Reshaping a minibinder for the copper chaperone PCu(A)C

The target is PCu(A)C, a copper chaperone from Oxalobacteraceae, and the binder is a helical protein of 91 residues.

Target sequence: MSLRSVSLFFCALAISVSAHAHEYTVGALHIGHPHARATVPGQPSGGAFLSIENTGKDADKLISVSTPAAKSAEIHTMSMDGNVMKMREVGEIALAPAATVDMKPGNGYHIMLIGLTQPLKAGDKFPLTLTFQKAGKIEVSVSVTDMSGKSPEAMHQH

Starting binder: QIQPFVRQFRRIIRRGLRYARQIIRRVRRRGLSPREERREIRRELRRLGRDVIELIRELMQDLMWYLSPEEKGPQINPKEFIKYMTILAKQ

Backbone model:
Amino acid sequence: MSLRSVSLFFCALAISVSAHAHEYTVGALHIGHPHARATVPGQPSGGAFLSIENTGKDADKLISVSTPAAKSAEIHTMSMDGNVMKMREVGEIALAPAATVDMKPGNGYHIMLIGLTQPLKAGDKFPLTLTFQKAGKIEVSVSVTDMSGKSPEAMHQH
Amino acid sequence: QIQPFVRQFRRIIRRGLRYARQIIRRVRRRGLSPREERREIRRELRRLGRDVIELIRELMQDLMWYLSPEEKGPQINPKEFIKYMTILAKQ
């Protein structure tokens, strides 16, 4: 009885450790799944996406981004203005305690890569430096995914 | 060239329609009452529709980056985008 209970406890701990693993950590911030969409020939800019979870009690901010993969990088948001989609630079992202910011293509925040130095090809990786107001700097490796990588079938099955 | 975007649009639509047919077949095999069958098909197709719309929005964002993002670039009307891409995808 007690031996079975201890065994289940250790299994639960192992599962919990695996479930909390993030690709990158800086201070209390957990950064997950940095990725970018592949570009077509002649495309001058692209986008990168990631998640940021603030597990701390103090607020923080993402205040800048940079990469050698582009002439510059900016924090942008995509929104509807009347009947049209528009992009707008926002400059920073507030990270309240216990909040998660999840960047997704097509709506909301993204990291805009302006003046790409080379096309982004599926399977490529490039460095991206994130600067947080409190936590400081961290470099993450951004994985480039195929522009056609998600299908309705694949999304629905998950 | 916009041809890669047209090809991707066509792929999204074609696979979406194929999966919708699979959903209908799957639900019909469950032996539900006619009322329950219609309800489940509607629920699953609505979820699929949201997923397709999300993929189309991602493609629109890719096109905006292609067209010149350093200016507050071209504004895209989603309804016009879908209309034009549908026309081009059938050529």
């Amino acid at each position: 009885m007690s031996l079975r209970s201890v065994s289940l406890f250790f299994c639960a701990l192992a599962i919990s450790v695996s479930a909390h693993a993030h690709e990158y950590t800086v201070g209390a911030l957990h950064i997950g799944h940095p990725h970018a969409r592949a570009t077509v020939p002649g495309q001058p800019s692209g986008g990168a996406f990631l998640s940021i979870e603030n597990t701390g009690k103090d607020a923080d901010k993402l205040i800048s981004v940079s990469t050698p993969a582009a002439k510059s990088a900016e924090i942008h948001t995509m929104s509807m203005d009347g009947n049209v989609m528009k992009m707008r630079e926002v400059g920073e992202i507030a990270l309240a305690p216990a909040a998660t910011v999840d960047m997704k293509p097509g709506n909301g925040y993204h990291i805009m890569l302006i003046g790409l130095t080379q096309p982004l090809k599926a399977g490529d990786k490039f460095p991206l430096t994130l600067t947080f107001q409190k936590a400081g700097k961290i470099e993450v490796s951004v994985s480039v995914t195929d522009m056609s990588g998600k299908s309705p079938e694949a999304m629905h099955q998950h | 060239q916009i041809q890669p975007f047209v090809r991707q649009f066509r792929r999204i639509i074609r696979r979406g329609l194929r999966y919708a047919r699979q959903i209908i077949r799957r639900v019909r095999r469950r032996g539900l009452s006619p009322r329950e069958e219609r309800r489940e098909i509607r629920r699953e197709l609505r979820r699929l529709g949201r997923d397709v719309i999300e993929l189309i929005r991602e493609l629109m964002q890719d096109l905006m980056w292609y067209l010149s993002p350093e200016e507050k670039g071209p504004q895209i009307n989603p309804k016009e985008f879908i209309k034009y891409m549908t026309i081009l995808a059938k050529q």

The target's site spans a methionine-rich stretch of strands from M78 to M87, a nearby surface around R37, the V40–P44 loop and H110, and a tail that turns helical from P152 to H156. Nothing here is measured: the complexes are computer predictions, and every outcome is judged from them. Each mutant is compared with the parent, the best design so far. Changes are always in the binder.

1. How does I76W affect predicted binding strength? Result: It decreases. In the parent, this binder loop residue makes a backbone-to-backbone hydrogen bond with target M85. The mutant cannot be placed reliably on the target. Tryptophan has the same backbone groups, so its bulk may be what disturbs the loop. The parent stays.

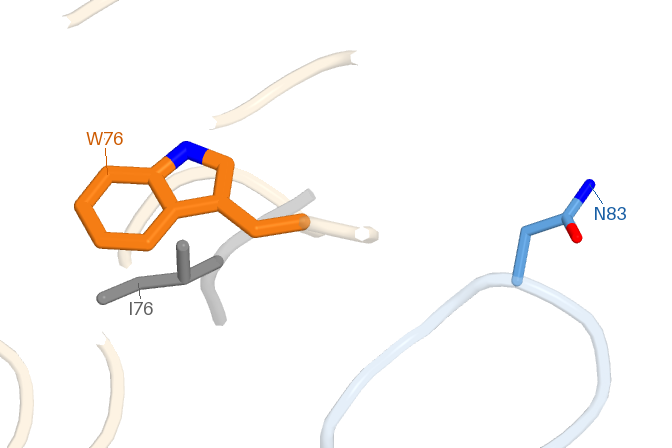
I76W near target N83, with the old side chain gray, the new one orange and target residues blue, as in all the close-ups. Each close-up shows one of several predicted models, with close polar atoms joined by dashes; the description keeps to bonds found in a majority of the models.

2. Is the D62F, P78D mutant predicted to bind worse than the parent? Result: Yes, far worse. D62, in the binder's second helix, forms a salt bridge with target R37, while P78, in the third, rests on target M80. Phenylalanine cannot pair with a charge, and aspartate is a poor partner for methionine. Either could matter, but the mutant has no trustworthy model and is dropped.

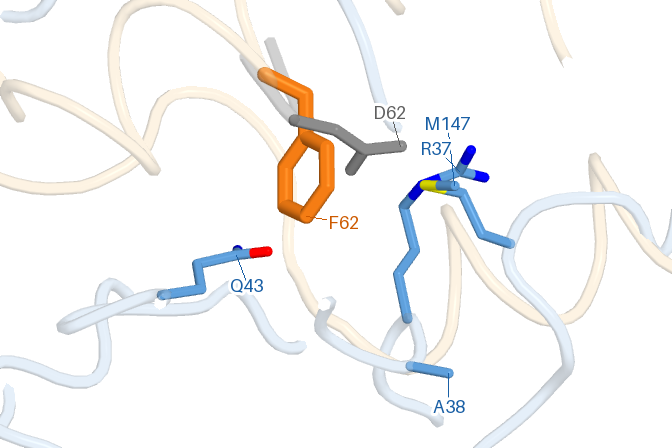
D62F laid onto the parent's pose, with target R37, A38, Q43 and M147.

3. Do G16D and L59F compromise modelled binding? Result: Yes, severely. Binder G16 only grazes target P152, and L59 grazes target M147. The mutant's position on the target is uncertain. Both replacements are larger and may crowd the binder's helices or the interface, so the parent is kept.

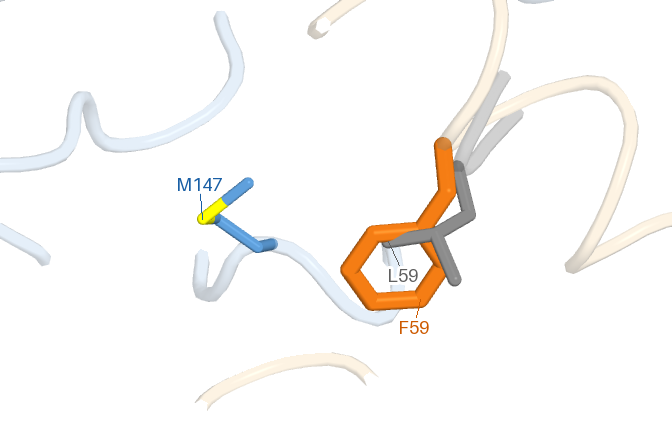
L59F beside target M147.

4. What is the expected outcome of P69G with E70W? Result: Likely improved, giving a new parent. At the end of the second helix, G69 keeps only proline's light touch on target P44. W70 loses glutamate's contact with target I114 and finds no steady replacement. Binder S68 gains a hydrogen bond to target S45, while several contacts with the target's tail disappear. Removing proline may let the helix end settle differently, though neither change is tested alone.

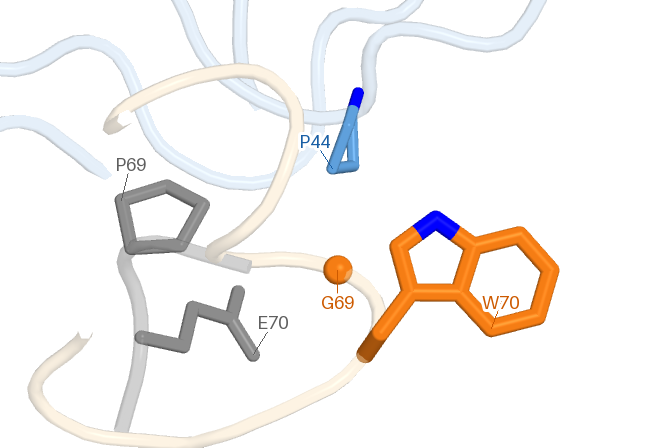
P69G and E70W near target P44, with the old binder laid onto the new pose.

5. True or false: do R57L, Y66F and S68Y strengthen predicted binding? Result: False; it becomes much weaker. In the parent, R57 lies against target M85 and G106, Y66 covers the target's V40 loop, and S68 hydrogen bonds to target S45. The mutant yields no dependable complex and is discarded. A large ring replacing serine could clash, but the cause is unresolved.

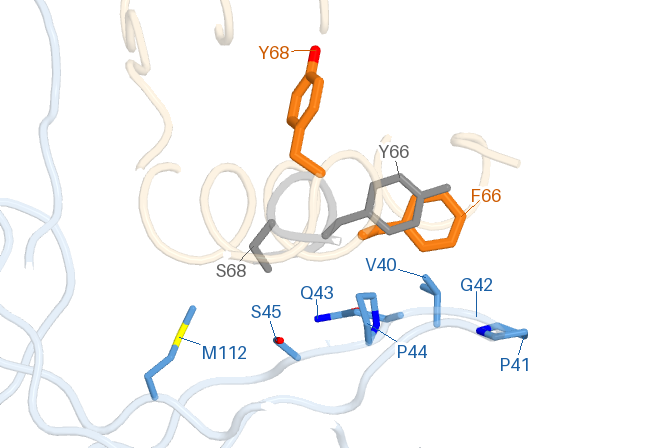
Y66F and S68Y with the target stretch V40–S45 and M112.

6. What do R15A, W65I and Q75E do to computed binding strength? Result: It increases, and all three are carried forward. A15 still meets target P152. I65 trades tryptophan's broad contacts and hydrogen bond to target H110 for a smaller footprint on target G46 and M112. E75 stays against target V84 and K86, now forming a salt bridge with the lysine. Charge pairing or an easier fit could help; the credit cannot be divided.

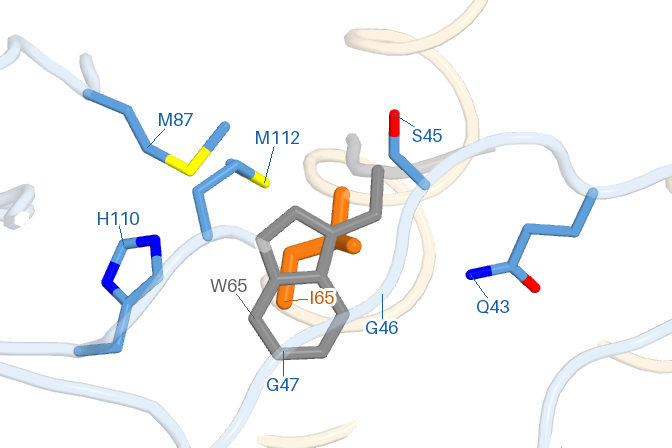
W65I among target S45, G46, G47, M87, H110 and M112.

7. Is P78M expected to bind worse than the parent? Result: No, it is better, and becomes the parent. Proline rested on target M80 but had no backbone NH to donate. Methionine has one, and now makes a backbone hydrogen bond with target N83, which binder K79 also reaches. This plausibly explains the gain, which comes despite losing the salt bridge between binder E75 and target K86.

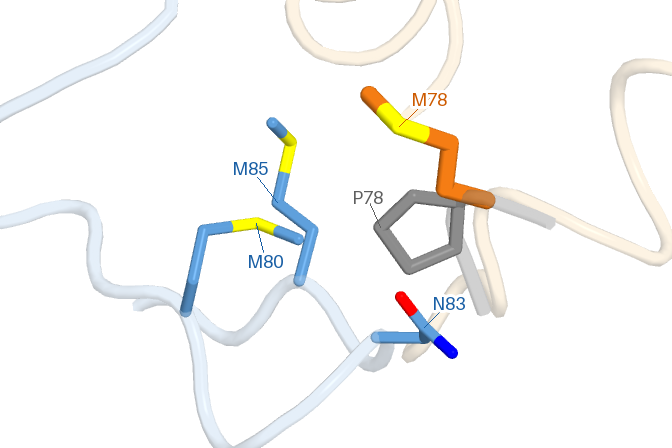
P78M with target M80, N83 and M85.

8. Do L17R, Q61T and I76K compromise predicted binding? Result: Yes, badly, and the parent stays. Position 17 has no steady target contact either way. T61 keeps glutamine's hydrogen bond to the backbone of target G106 but loses the one to H110. K76 loses the backbone bond to target M85, and binder M78 loses its bond to N83. The loop's detachment is a likely cause.

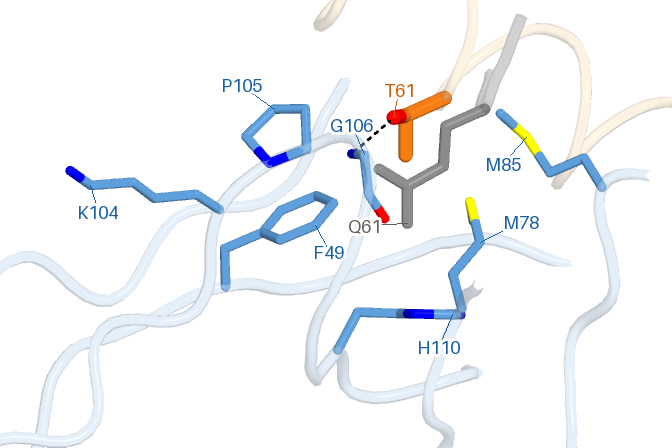
Q61T with target F49, M78, P105, G106 and H110.

9. What should we expect from R11Q, L55D and S68L? Result: Binding is likely greatly impaired, so none is kept. Q11 loses arginine's hydrogen bond to target S148. L55 nestled against target K150, S151, P152 and M155, whereas aspartate only brushes M155. L68 makes fuller contact with target M87 and M112 than serine did. Putting a short, charged side chain in leucine's largely nonpolar seat may outweigh that.

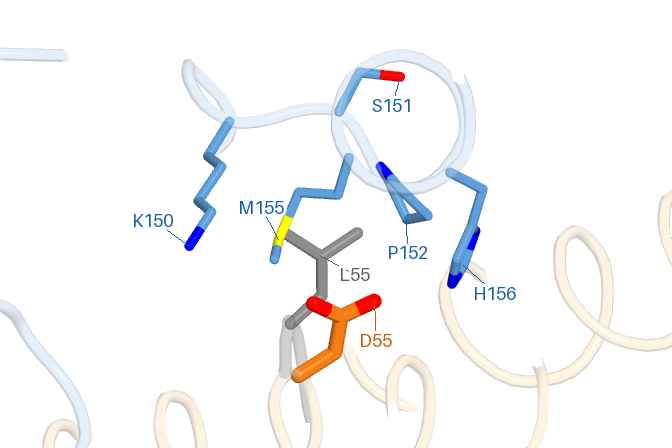
L55D facing target K150, S151, P152, M155 and H156.

10. True or false: do R18W, M60Y and E75D strengthen modelled binding? Result: False; it is far weaker, and the parent remains. W18 gives up arginine's salt bridge to target E153. Y60 adds contact with target M80 and hydrogen bonds to the backbone of M85, but binder I76 loses its own bond to that residue. The shorter D75 lets go of target V84 and K86. Again, a disturbed loop may be responsible.

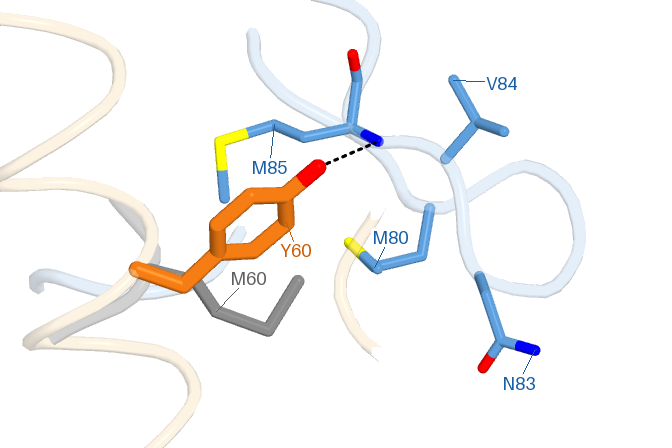
M60Y with target M80, N83, V84 and M85.

11. How do R47E, R57K, Q61T and W70Y affect predicted binding strength? Result: It increases, making this the parent. E47 reaches target H156, which arginine did not hold, while K57 loosens contact with target M85. T61 gives up target F49 and H110 but retains the G106 backbone bond. Y70 stays on target P44 and adds a hydrogen bond to the backbone of G42, a possible source of the gain. Q61T was also in mutant 8, so threonine itself is evidently tolerable.

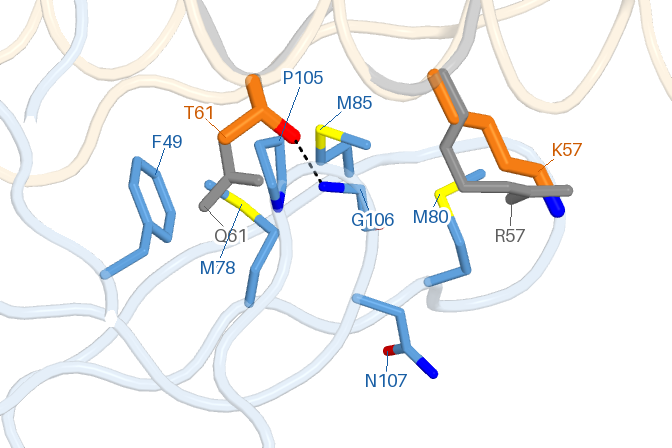
Q61T and R57K near target M78, M85, P105 and G106.

12. Is the I12T, E58R mutant predicted to bind worse? Result: No, it is comparable, and the parent is retained. Binder position 12 skims target P152 with either side chain. R58 keeps the contact with target P105 but loses glutamate's salt bridge to K150, suggesting that this charge pair is dispensable.

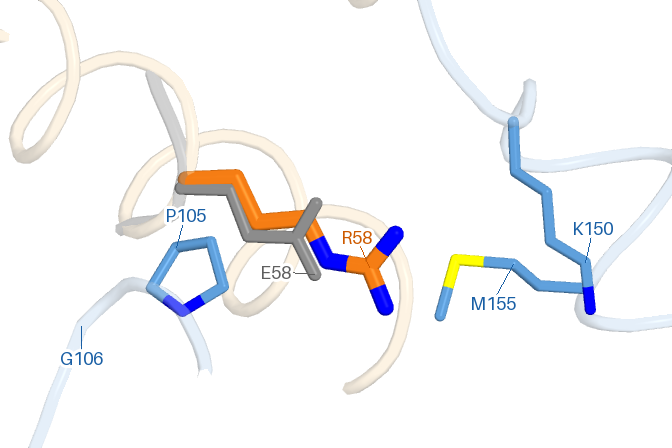
E58R with target P105, G106, K150 and M155.

13. Does N77Q compromise computed binding? Result: Yes, it weakens it, and N77 stays. The longer loop side chain makes fuller contact with target N83 and V84, yet distant binder L55 slips off target S151 and P152. A shift of the whole binder may be involved, since the local contacts do not explain the loss.

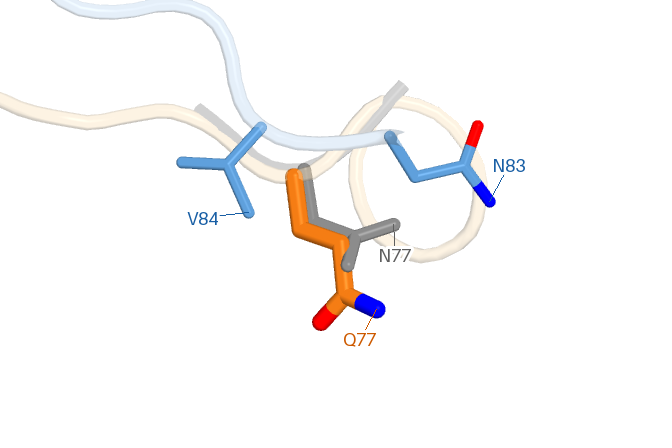
N77Q beside target N83 and V84.

14. What is the expected outcome of D51E? Result: Likely comparable, so the parent stands. Both acids lie against target M155 from the binder's second helix, and the longer one moves its hydrogen bond from target H156 to H158. One histidine appears to serve as well as the other.

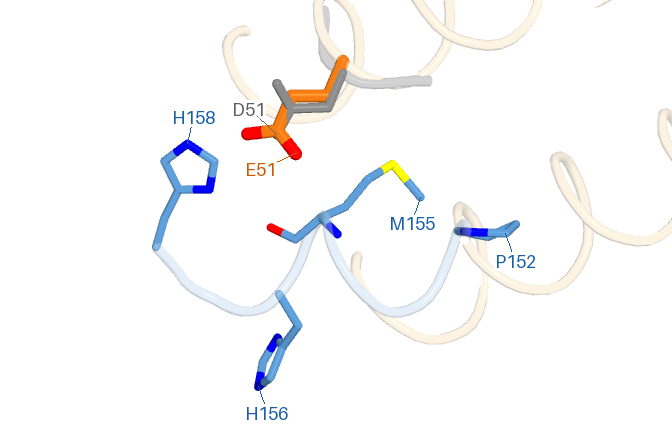
D51E with target P152, M155, H156 and H158.

15. True or false: does L48F strengthen predicted binding? Result: False; it is essentially unchanged, and L48 is kept. The ring presses against target P152 and H156, which leucine only grazed. Binder L55 meanwhile loses target K150 and S151, so the gain and loss may cancel.

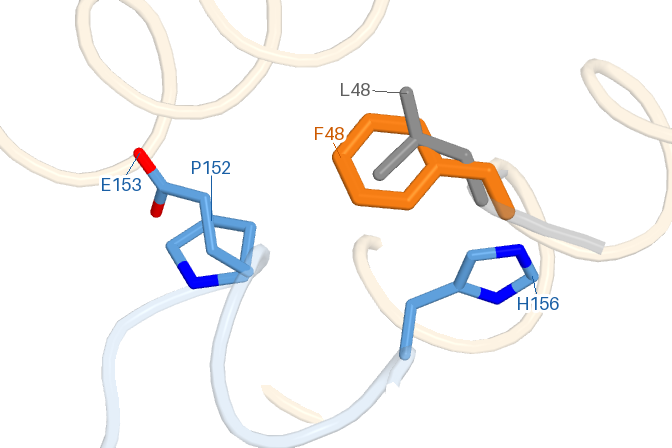
L48F with target P152, E153 and H156.

16. What do P74E and E75K do to modelled binding strength? Result: It decreases, and both are dropped. E74 makes a backbone hydrogen bond with target M87, which proline touched only lightly. K75 still contacts target V84 and K86, but sets a positive charge beside that lysine. Repulsion, or a loop loosened by losing proline, could offset the new bond.

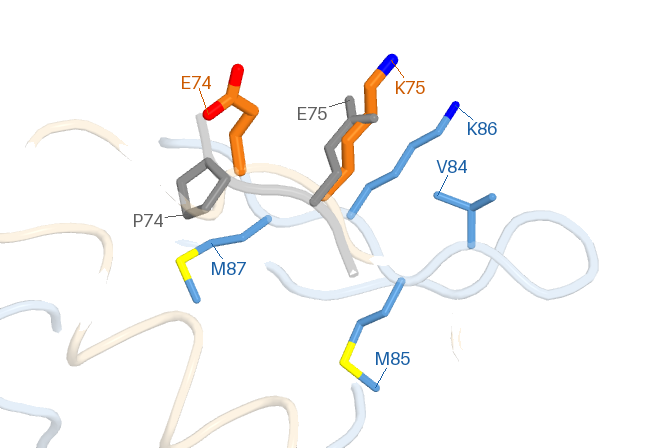
P74E and E75K along target V84, M85, K86 and M87.

17. Is the A15R, Y70E mutant expected to bind worse than the parent? Result: Yes, worse, and the parent holds. R15 extends alanine's contact with target P152 to E153. E70 abandons target P44 and the G42 backbone bond, pairing instead with the binder's own K71. Losing the ring's hold on this loop is the more apparent explanation, though it is not isolated.

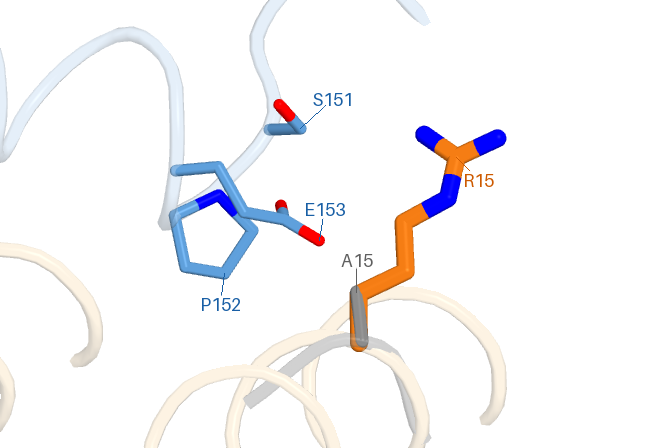
A15R with target S151, P152 and E153.

The best design overall is mutant 11, which carries R15A, R47E, R57K, Q61T, W65I, P69G, E70Y, Q75E and P78M. Its interface is modelled with confidence, and it is predicted to bind far better than the starting binder.

Final binder: QIQPFVRQFRRIIRAGLRYARQIIRRVRRRGLSPREERREIRRELRELGRDVIELIKELMTDLMIYLSGYEKGPEINMKEFIKYMTILAKQ

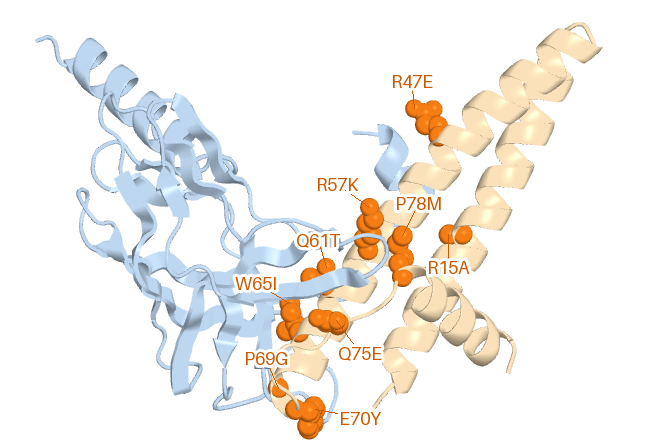
The final complex, with the target pale blue, the binder pale orange and side chains that differ from the start as orange spheres.

The predictions favor a binder that pairs backbone with the target's N83–M85 stretch, through isoleucine at 76 and methionine at 78, with glutamate at 75 beside target K86. In the second helix, the favored design sets nonpolar M60, M64 and I65 against the target's methionines, T61 against the G106 backbone and an acid at 62 against R37. Tyrosines at 66 and 70 cover the target's V40–P44 loop, and leucine at 55 holds the tail around P152. Binder positions 48, 51 and 58 appear more forgiving.

The clearest things to avoid are tryptophan at 76 and glutamine at 77. Combined changes also argue, less directly, against lysine at 75 or 76, aspartate at 55, removing the acid at 62 and enlarging 16 or 59. In these models, extra contact is a poor trade when it loosens the loop's backbone bonds or L55's grip.